Tuning a nanobody against an actinomycete aminotransferase

The target is a class III-fold, pyridoxal phosphate-dependent aminotransferase from Actinomycetes, or possibly one domain of it: MLAAAADKTLEIVSRPEFLAHVRTVGAHLMERLRDLATRYPRIGDVRGLGLMIGLELVDRDGRPDTPLTLHLAHRGMDHGLILRTSRYGRGNVLKIRPPLIITTEEADLLCDRLETLFAAEAT

The starting binder is a nanobody of 116 residues: EVQLVESGGGLVQAGGSLRLSCAASGSTSNVNAIGWYRQAPGKQRVVVASIYSTGSTLYSNSVKGRFTISRDNAKNTVYLQMNSLKPEDTAVYYCWLLKDRRRIYWGQGTQVTVSS

Structure prediction before any mutation:
Amino acid sequence: MLAAAADKTLEIVSRPEFLAHVRTVGAHLMERLRDLATRYPRIGDVRGLGLMIGLELVDRDGRPDTPLTLHLAHRGMDHGLILRTSRYGRGNVLKIRPPLIITTEEADLLCDRLETLFAAEAT
Amino acid sequence: EVQLVESGGGLVQAGGSLRLSCAASGSTSNVNAIGWYRQAPGKQRVVVASIYSTGSTLYSNSVKGRFTISRDNAKNTVYLQMNSLKPEDTAVYYCWLLKDRRRIYWGQGTQVTVSS
Repeated sequence: MLAAAADKTLEIVSRPEFLAHVRTVGAHLMERLRDLATRYPRIGDVRGLGLMIGLELVDRDGRPDTPLTLHLAHRGMDHGLILRTSRYGRGNVLKIRPPLIITTEEADLLCDRLETLFAAEAT
Repeated sequence: EVQLVESGGGLVQAGGSLRLSCAASGSTSNVNAIGWYRQAPGKQRVVVASIYSTGSTLYSNSVKGRFTISRDNAKNTVYLQMNSLKPEDTAVYYCWLLKDRRRIYWGQGTQVTVSS
């Protein structure tokens, strides 16, 4: 039973068209997040490999801002976001790990929710 | 350009209810989200409730089950029904609107005061 379900999952994620979709949605998400960073200077850098994405958060002098990172990770739930922090809570990177099956529409919703988080709560 | 005008705030006893309204005018195409934030004295604005173009709604944990967001597209108006109000709900309530996936507009705010 579990082996048959696992076999079907491996077949789907190995398809060239699925991998191309993941790359396309990942590029779209990165483009949206880089655009977000142009509007919210507390985002110092956007880093990613595929769908493994991090937002580096900085203070008004450009230095790492761990308190802001922890605050936004905590507040994310009220904006419909599950956000993690780097370095066991000692880092300044807000981690975004969308599911591999994320659609472009869901990526846009994620970015809309990030917009509402940063606009109100990243001061 | 979008203009947002809030109404319905006021003074109410704990346990009471208020209904806030936010009328949107101007260029109201491509709205991705609309909702309510609040700001208590000396604090940051925090989200209260949101309704997205997908139809989904979100509520902060502090208001879930007590507040209901709704929209009347014919009137370009969004509402916040606030029940079982508590003194900690005292704040200026701002309507907000996200347009074209990057532009946030804010209303002027309406005061809600909940006395114990």

Residues are numbered sequentially along each chain, not by an antibody scheme. The structures and binding outcomes here are all computer predictions, not measurements.

The site is mostly helical and rich in charge. One target helix offers D108, L109, D112, R113, E115, T116, A119 and A120, flanked by a patch around D78, H79 and G80 and another made of R32, D35 and R39. In the nanobody's CDR2 loop, Y52 rests on target L109 and R113, and L58 on H79, G80 and R113. In CDR3, R101 and R102 form salt bridges with target aspartates, while framework residues such as Y37, Q44 and V47 extend the interface. Each mutant is built on the best design so far, called the working design.

In the Y52V/L58E mutant, the predicted interaction with the target is greatly weakened. The model cannot place this binder reliably, so there are no new contacts to read. Valine is probably too short to cover target L109 and R113 as the tyrosine ring does, and glutamate puts a charge where leucine lay against H79 and G80. Either replacement could be responsible, and both are dropped.

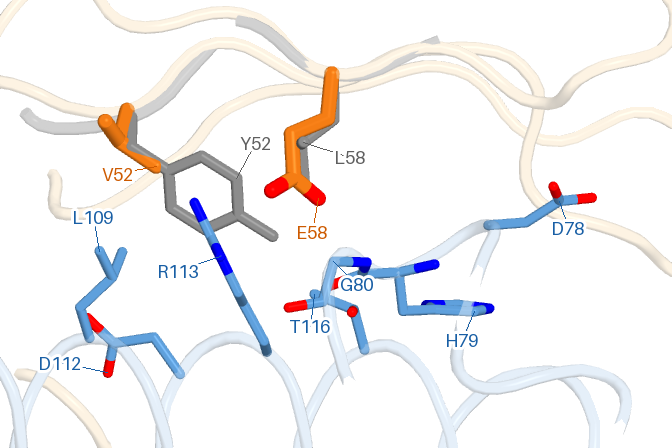
Y52V/L58E laid onto the earlier pose near target H79, G80, L109 and R113, with old side chains in gray, new ones in orange and target residues in blue. In every panel, a dashed line is a polar contact in that particular model; the text follows the consensus of the predictions, so the two can differ.

The predicted effect of S56V/L58A on binding is favorable. Binder S56 only grazes target R113, whereas valine settles against L109, a natural hydrophobic partner. Nearby in CDR2, alanine at 58 still touches H79 but gives up G80 and R113. Elsewhere, binder Y52 gains contact with target D112 and binder S60 hydrogen bonds to D78, although binder R101 loses its salt bridge to D112 and its backbone hydrogen bond to R32. The gain may come from the valine, the reduced bulk at 58 or both. This mutant becomes the working design.

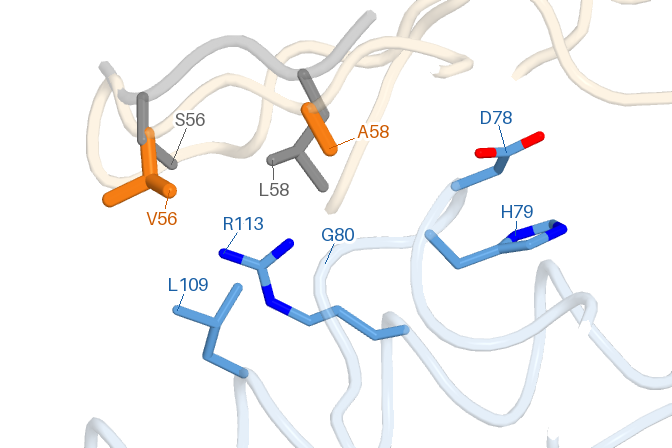
S56V/L58A beside target H79, G80, L109 and R113.

With A58D, computed binding comes out stronger than for the working design. The aspartate keeps alanine's contact with target H79, reaches G80 and forms a salt bridge with R113. Binder N32 loses its packing against target D112, evidently an affordable cost. This is a single replacement, so the credit belongs to it, and the likely reason is that a short acidic side chain complements the target's arginine. D58 is carried forward.

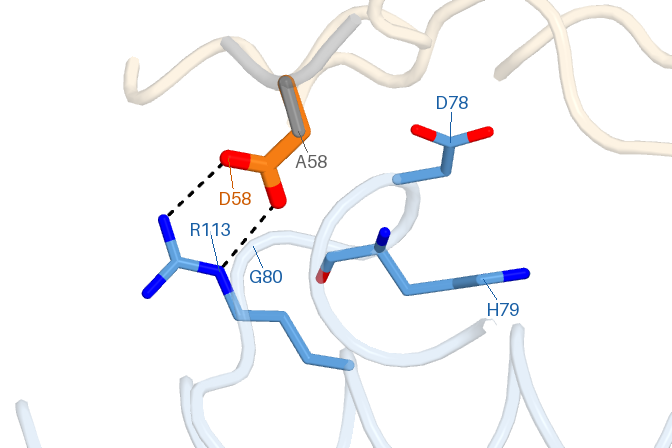
A58D with target D78, H79, G80 and R113.

Predicted binding strength for Y52K/I104L is far lower than for the working design, and no dependable arrangement of the complex emerges. Binder Y52 now spans target L109, D112, R113 and T116, while I104 in CDR3 leans on E115. Lysine lacks the ring's flat surface and could be repelled by R113. That looks more disruptive than exchanging isoleucine for leucine, but the pair does not separate them. Neither is kept.

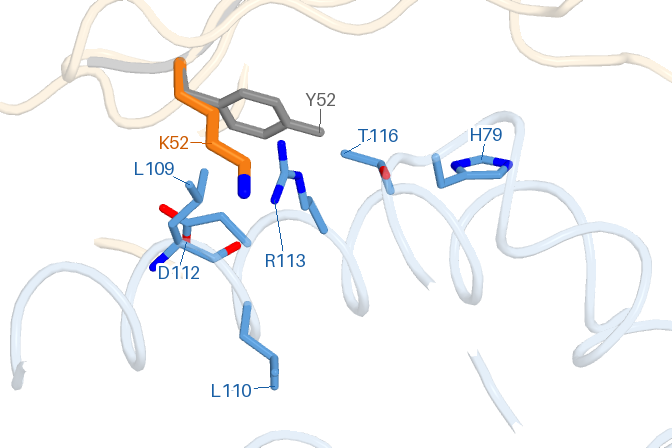
Y52K overlaid on the earlier pose, among target L109, D112, R113 and T116.

The binder carrying Y52E/D58N is predicted to underperform the working design by a wide margin. Its position on the target is uncertain, so only the old contacts offer clues. Glutamate removes the ring at 52 and brings a negative charge near target D112. Asparagine has about the shape of aspartate but lacks the charge that pairs with target R113. The working design stays as it is.

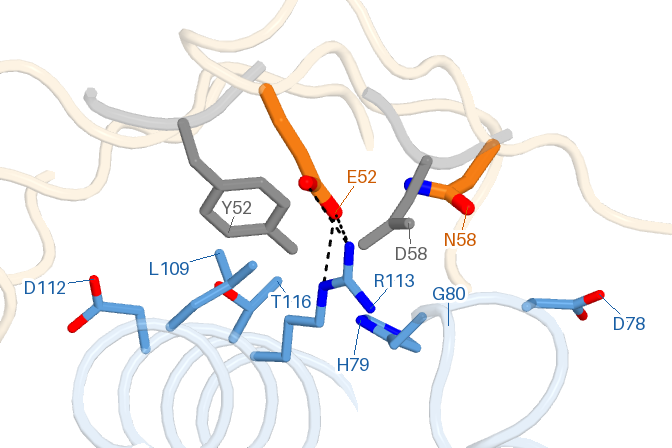
Y52E/D58N near target H79, L109, D112 and R113.

In the Y52F/R101Q mutant, the modelled interaction is much weakened. The nanobody shifts on the target, and neither new residue finds a lasting contact. Phenylalanine removes just the hydroxyl from the ring lying on the target helix. Glutamine removes the charge that binder R101 uses to pair with target D108, and any relief from repulsion by target R32 apparently does not compensate. The blame cannot be divided from this mutant alone, and it is set aside.

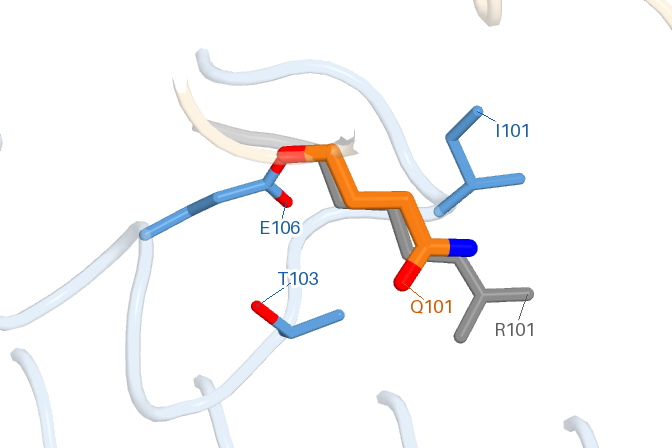
Binder replacement R101Q, with the old binder laid onto the new pose near target I101, T103 and E106.

The computed effect of R101Y/R102S is strongly unfavorable, and the binder has no convincing placement. In the working design, these CDR3 arginines form salt bridges, R101 with target D108 and R102 with target D35. They also sit close to the target's own R32 and R39, which might look like a flaw. The result suggests that their pairing and packing together outweigh that repulsion, and both arginines stay.

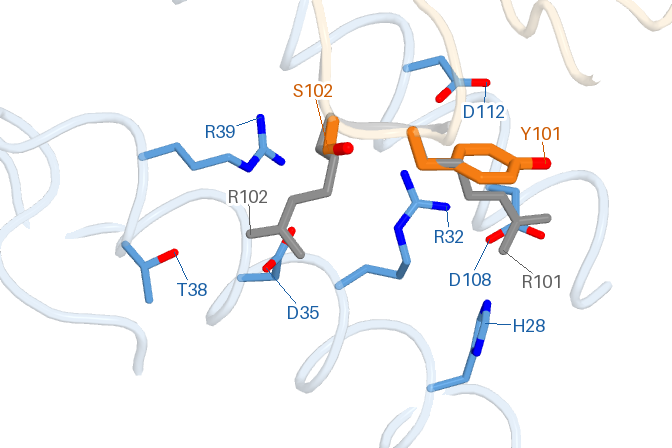
R101Y/R102S overlaid on the earlier pose, with target R32, D35, R39 and D108.

With D58R/R102S, predicted binding comes out far weaker than for the working design, again without a trustworthy structure. Reversing the charge at binder position 58 would set an arginine against target R113, and serine at 102 cannot make the salt bridge to target D35. The mutant thus gives up a charge pair in both CDR2 and CDR3, and either loss may matter. It is discarded.

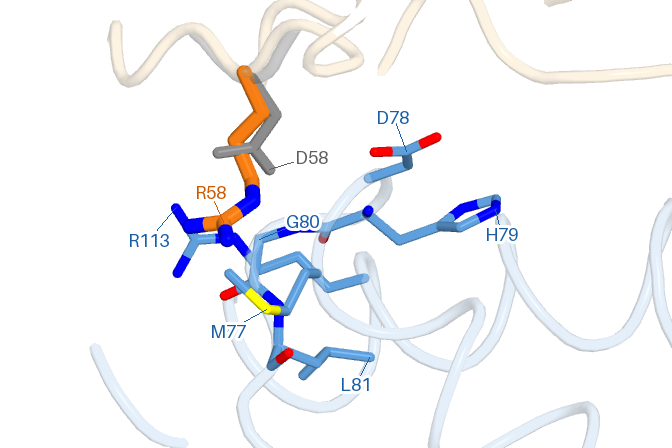
D58R overlaid on the earlier pose, near target D78, H79, G80 and R113.

Modelled binding strength for T28I/Y52F is higher than for the working design. Phenylalanine covers the same target residues as tyrosine, L109, D112, R113 and T116, so the hydroxyl appears dispensable. Position 28 in CDR1 makes no consistent contact before or after. In the framework, binder Y37 gains packing against target T116, and Q44 gains a hydrogen bond to H71 and contact with E121. Location makes F52 the likelier contributor, though an indirect effect of I28 is possible. The result also points to R101Q as the likelier problem in Y52F/R101Q. Both I28 and F52 join the working design.

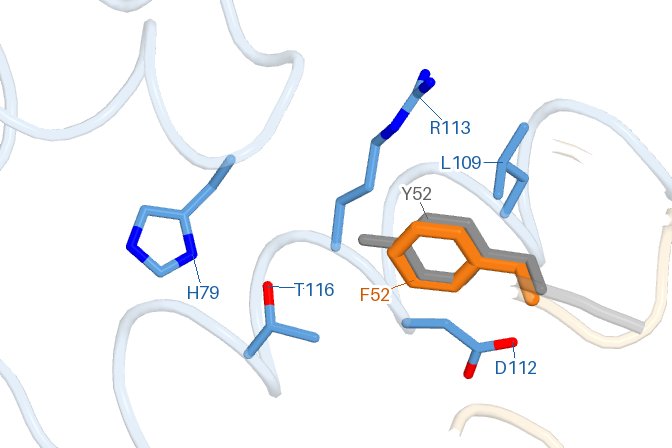
Y52F with target H79, L109, D112, R113 and T116.

The binder carrying S50D is predicted to underperform the working design. Serine and aspartate at this CDR2 position both merely brush target T116, so the new charge finds no partner and may be costly to shield from water. Binder Y37 picks up target H79, but the framework stretch from R45 to V47 loses packing against A120 and E121, along with a backbone hydrogen bond to E121. Serine is retained.

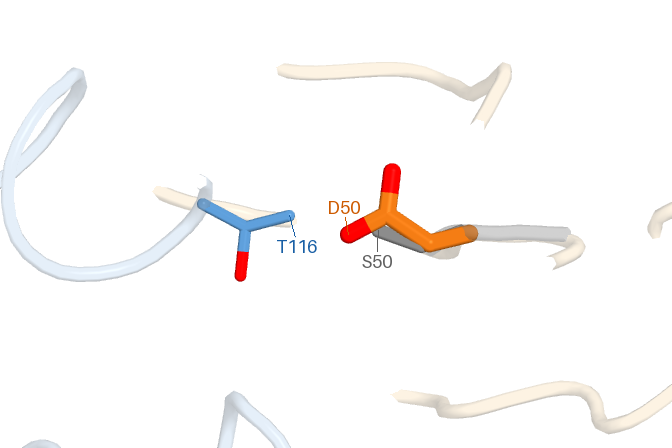
S50D next to target T116.

In the N32H/Y59F mutant, the predicted interaction is sharply weakened. Binder N32 in CDR1 and Y59 in CDR2 only skim target D112 and D78, respectively, and their replacements hold no stable contact. Yet the whole binder moves: its Q44 leaves target H71 and E121 for R75, and its Y37 loses a hydrogen bond to the T116 backbone. Such light original contacts do not explain so large a change, though these residues may help shape their loops. Neither replacement is adopted.

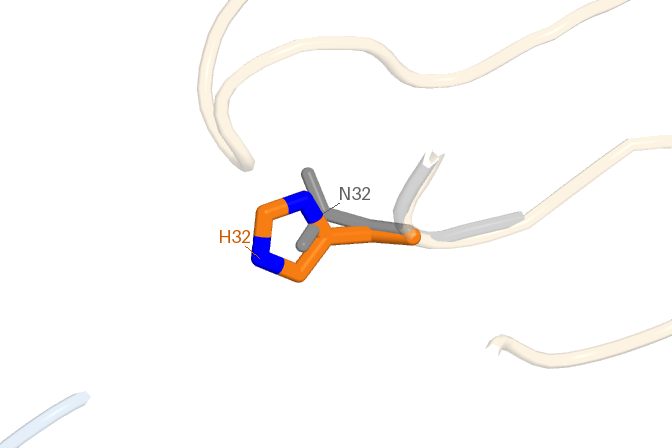
N32H, with the old binder laid onto the new pose and no target residue near enough to draw.

The expected effect of D58L/R101Y on binding is very unfavorable, and the model settles on no reliable complex. Leucine was accommodated at 58 in the starting binder, but here it removes the salt bridge to target R113 just as tyrosine at 101 removes the one to target D108. Losing both may be more than the interface can absorb. The working design keeps D58 and R101.

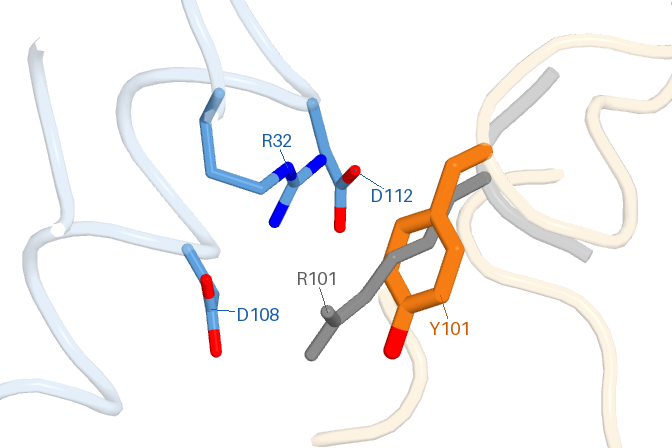
R101Y overlaid on the earlier pose, beside target R32, D108 and D112.

With V56I, computed binding comes out much weaker than for the working design. Valine sits against target L109, whereas isoleucine, although larger, makes only glancing contact with L109 and R113. Binder Y37 trades packing on target T116 for H79, and Q44 loses its hold on target E121. The extra carbon may fit poorly enough to disturb distant framework contacts, so valine stays.

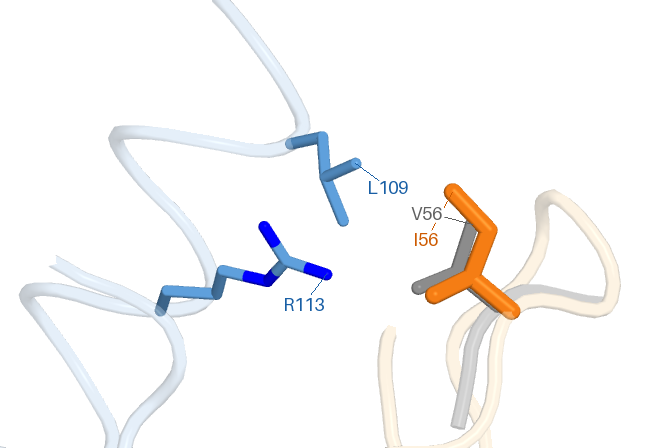
V56I beside target L109 and R113.

Predicted binding strength for L98I/I104F is far lower than for the working design. Both original CDR3 residues rest on target E115. In the mutant, I98 also reaches T116 and A119, while F104 lies on A119 and A120 instead. That looks like good local packing, but binder Y37, Q44 and R45 lose contacts with target T116, H71 and A120, respectively. The reshaped CDR3 may be seating itself at the framework's expense, and the pair is dropped.

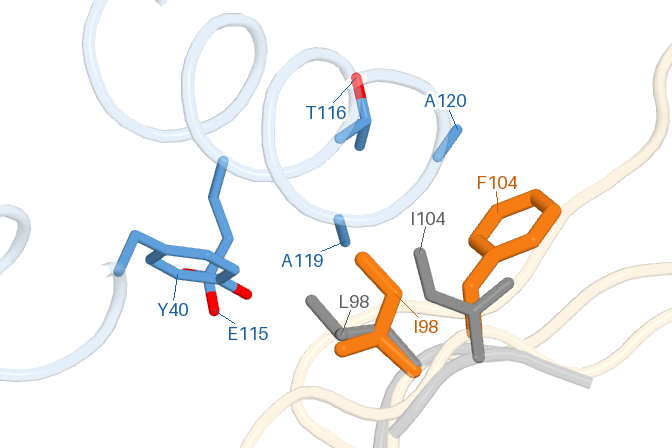
L98I/I104F, with the old binder laid onto the new pose near target E115, T116, A119 and A120.

The binder carrying L98I alone is predicted to fall far short of the working design. Isoleucine touches target E115 just as leucine does, yet binder Y37 loses its packing on T116, and Q44 loses its hydrogen bond to H71 and its packing on E121. Branching closer to the backbone may alter how CDR3 sits. This replacement is harmful enough by itself that the previous mutant says little about F104. Leucine remains.

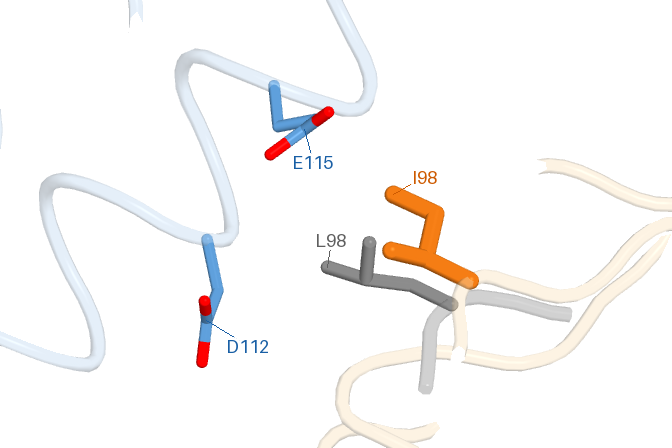
L98I near target D112 and E115.

In the F52Y/R101Y mutant, the modelled interaction is weakened. The ring at 52 keeps the same target partners. Tyrosine at 101 preserves the packing on target R32 and a backbone hydrogen bond to R39, but not the salt bridge to D108, and binder Q44 loses packing on target E121. The missing charge pair is a plausible cause, though the restored hydroxyl at 52 may contribute. Since this binder still docks, R101Y alone probably does not account for the earlier collapses that included it. Neither replacement is kept.

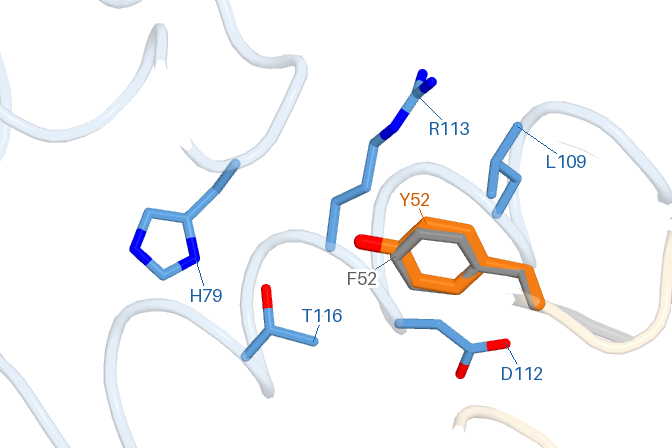
F52Y among target H79, L109, D112, R113 and T116.

The best design overall carries T28I/Y52F/S56V/L58D and is predicted to bind far better than the starting nanobody, with a confidently modelled interface. Its sequence is: EVQLVESGGGLVQAGGSLRLSCAASGSISNVNAIGWYRQAPGKQRVVVASIFSTGVTDYSNSVKGRFTISRDNAKNTVYLQMNSLKPEDTAVYYCWLLKDRRRIYWGQGTQVTVSS

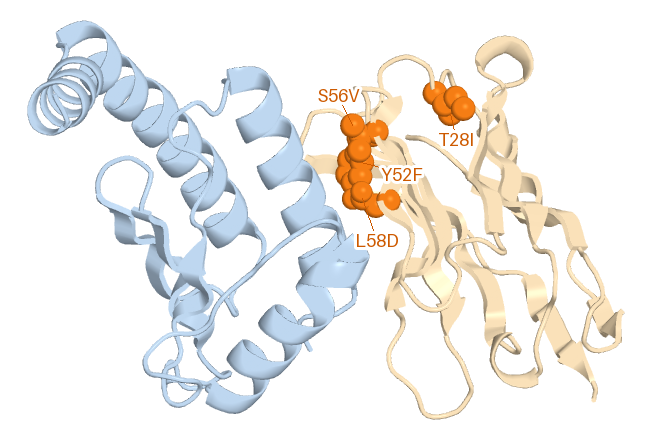
The final complex, with the target in pale blue, the binder in pale orange and side chains that differ from the start as orange spheres.

For this target, the predictions favor a closely fitted nonpolar patch with complementary charges around it. Binder position 52 suits an aromatic ring across target L109, D112, R113 and T116, and phenylalanine is enough. Position 56 suits valine against L109, and position 58 an aspartate paired with R113. Arginines at binder 101 and 102 appear worth keeping for their salt bridges to target D108 and D35, although each is only replaced alongside another residue.

The predictions also favor leucine at binder 98 and an undisturbed framework face, where Y37 and Q44 through V47 meet target H71, T116, A120 and E121. They argue against an unpaired acid at binder 50, against changing 32 and 59 together, and against isoleucine at 56 or 98, where a seemingly mild replacement costs framework contacts elsewhere in the interface.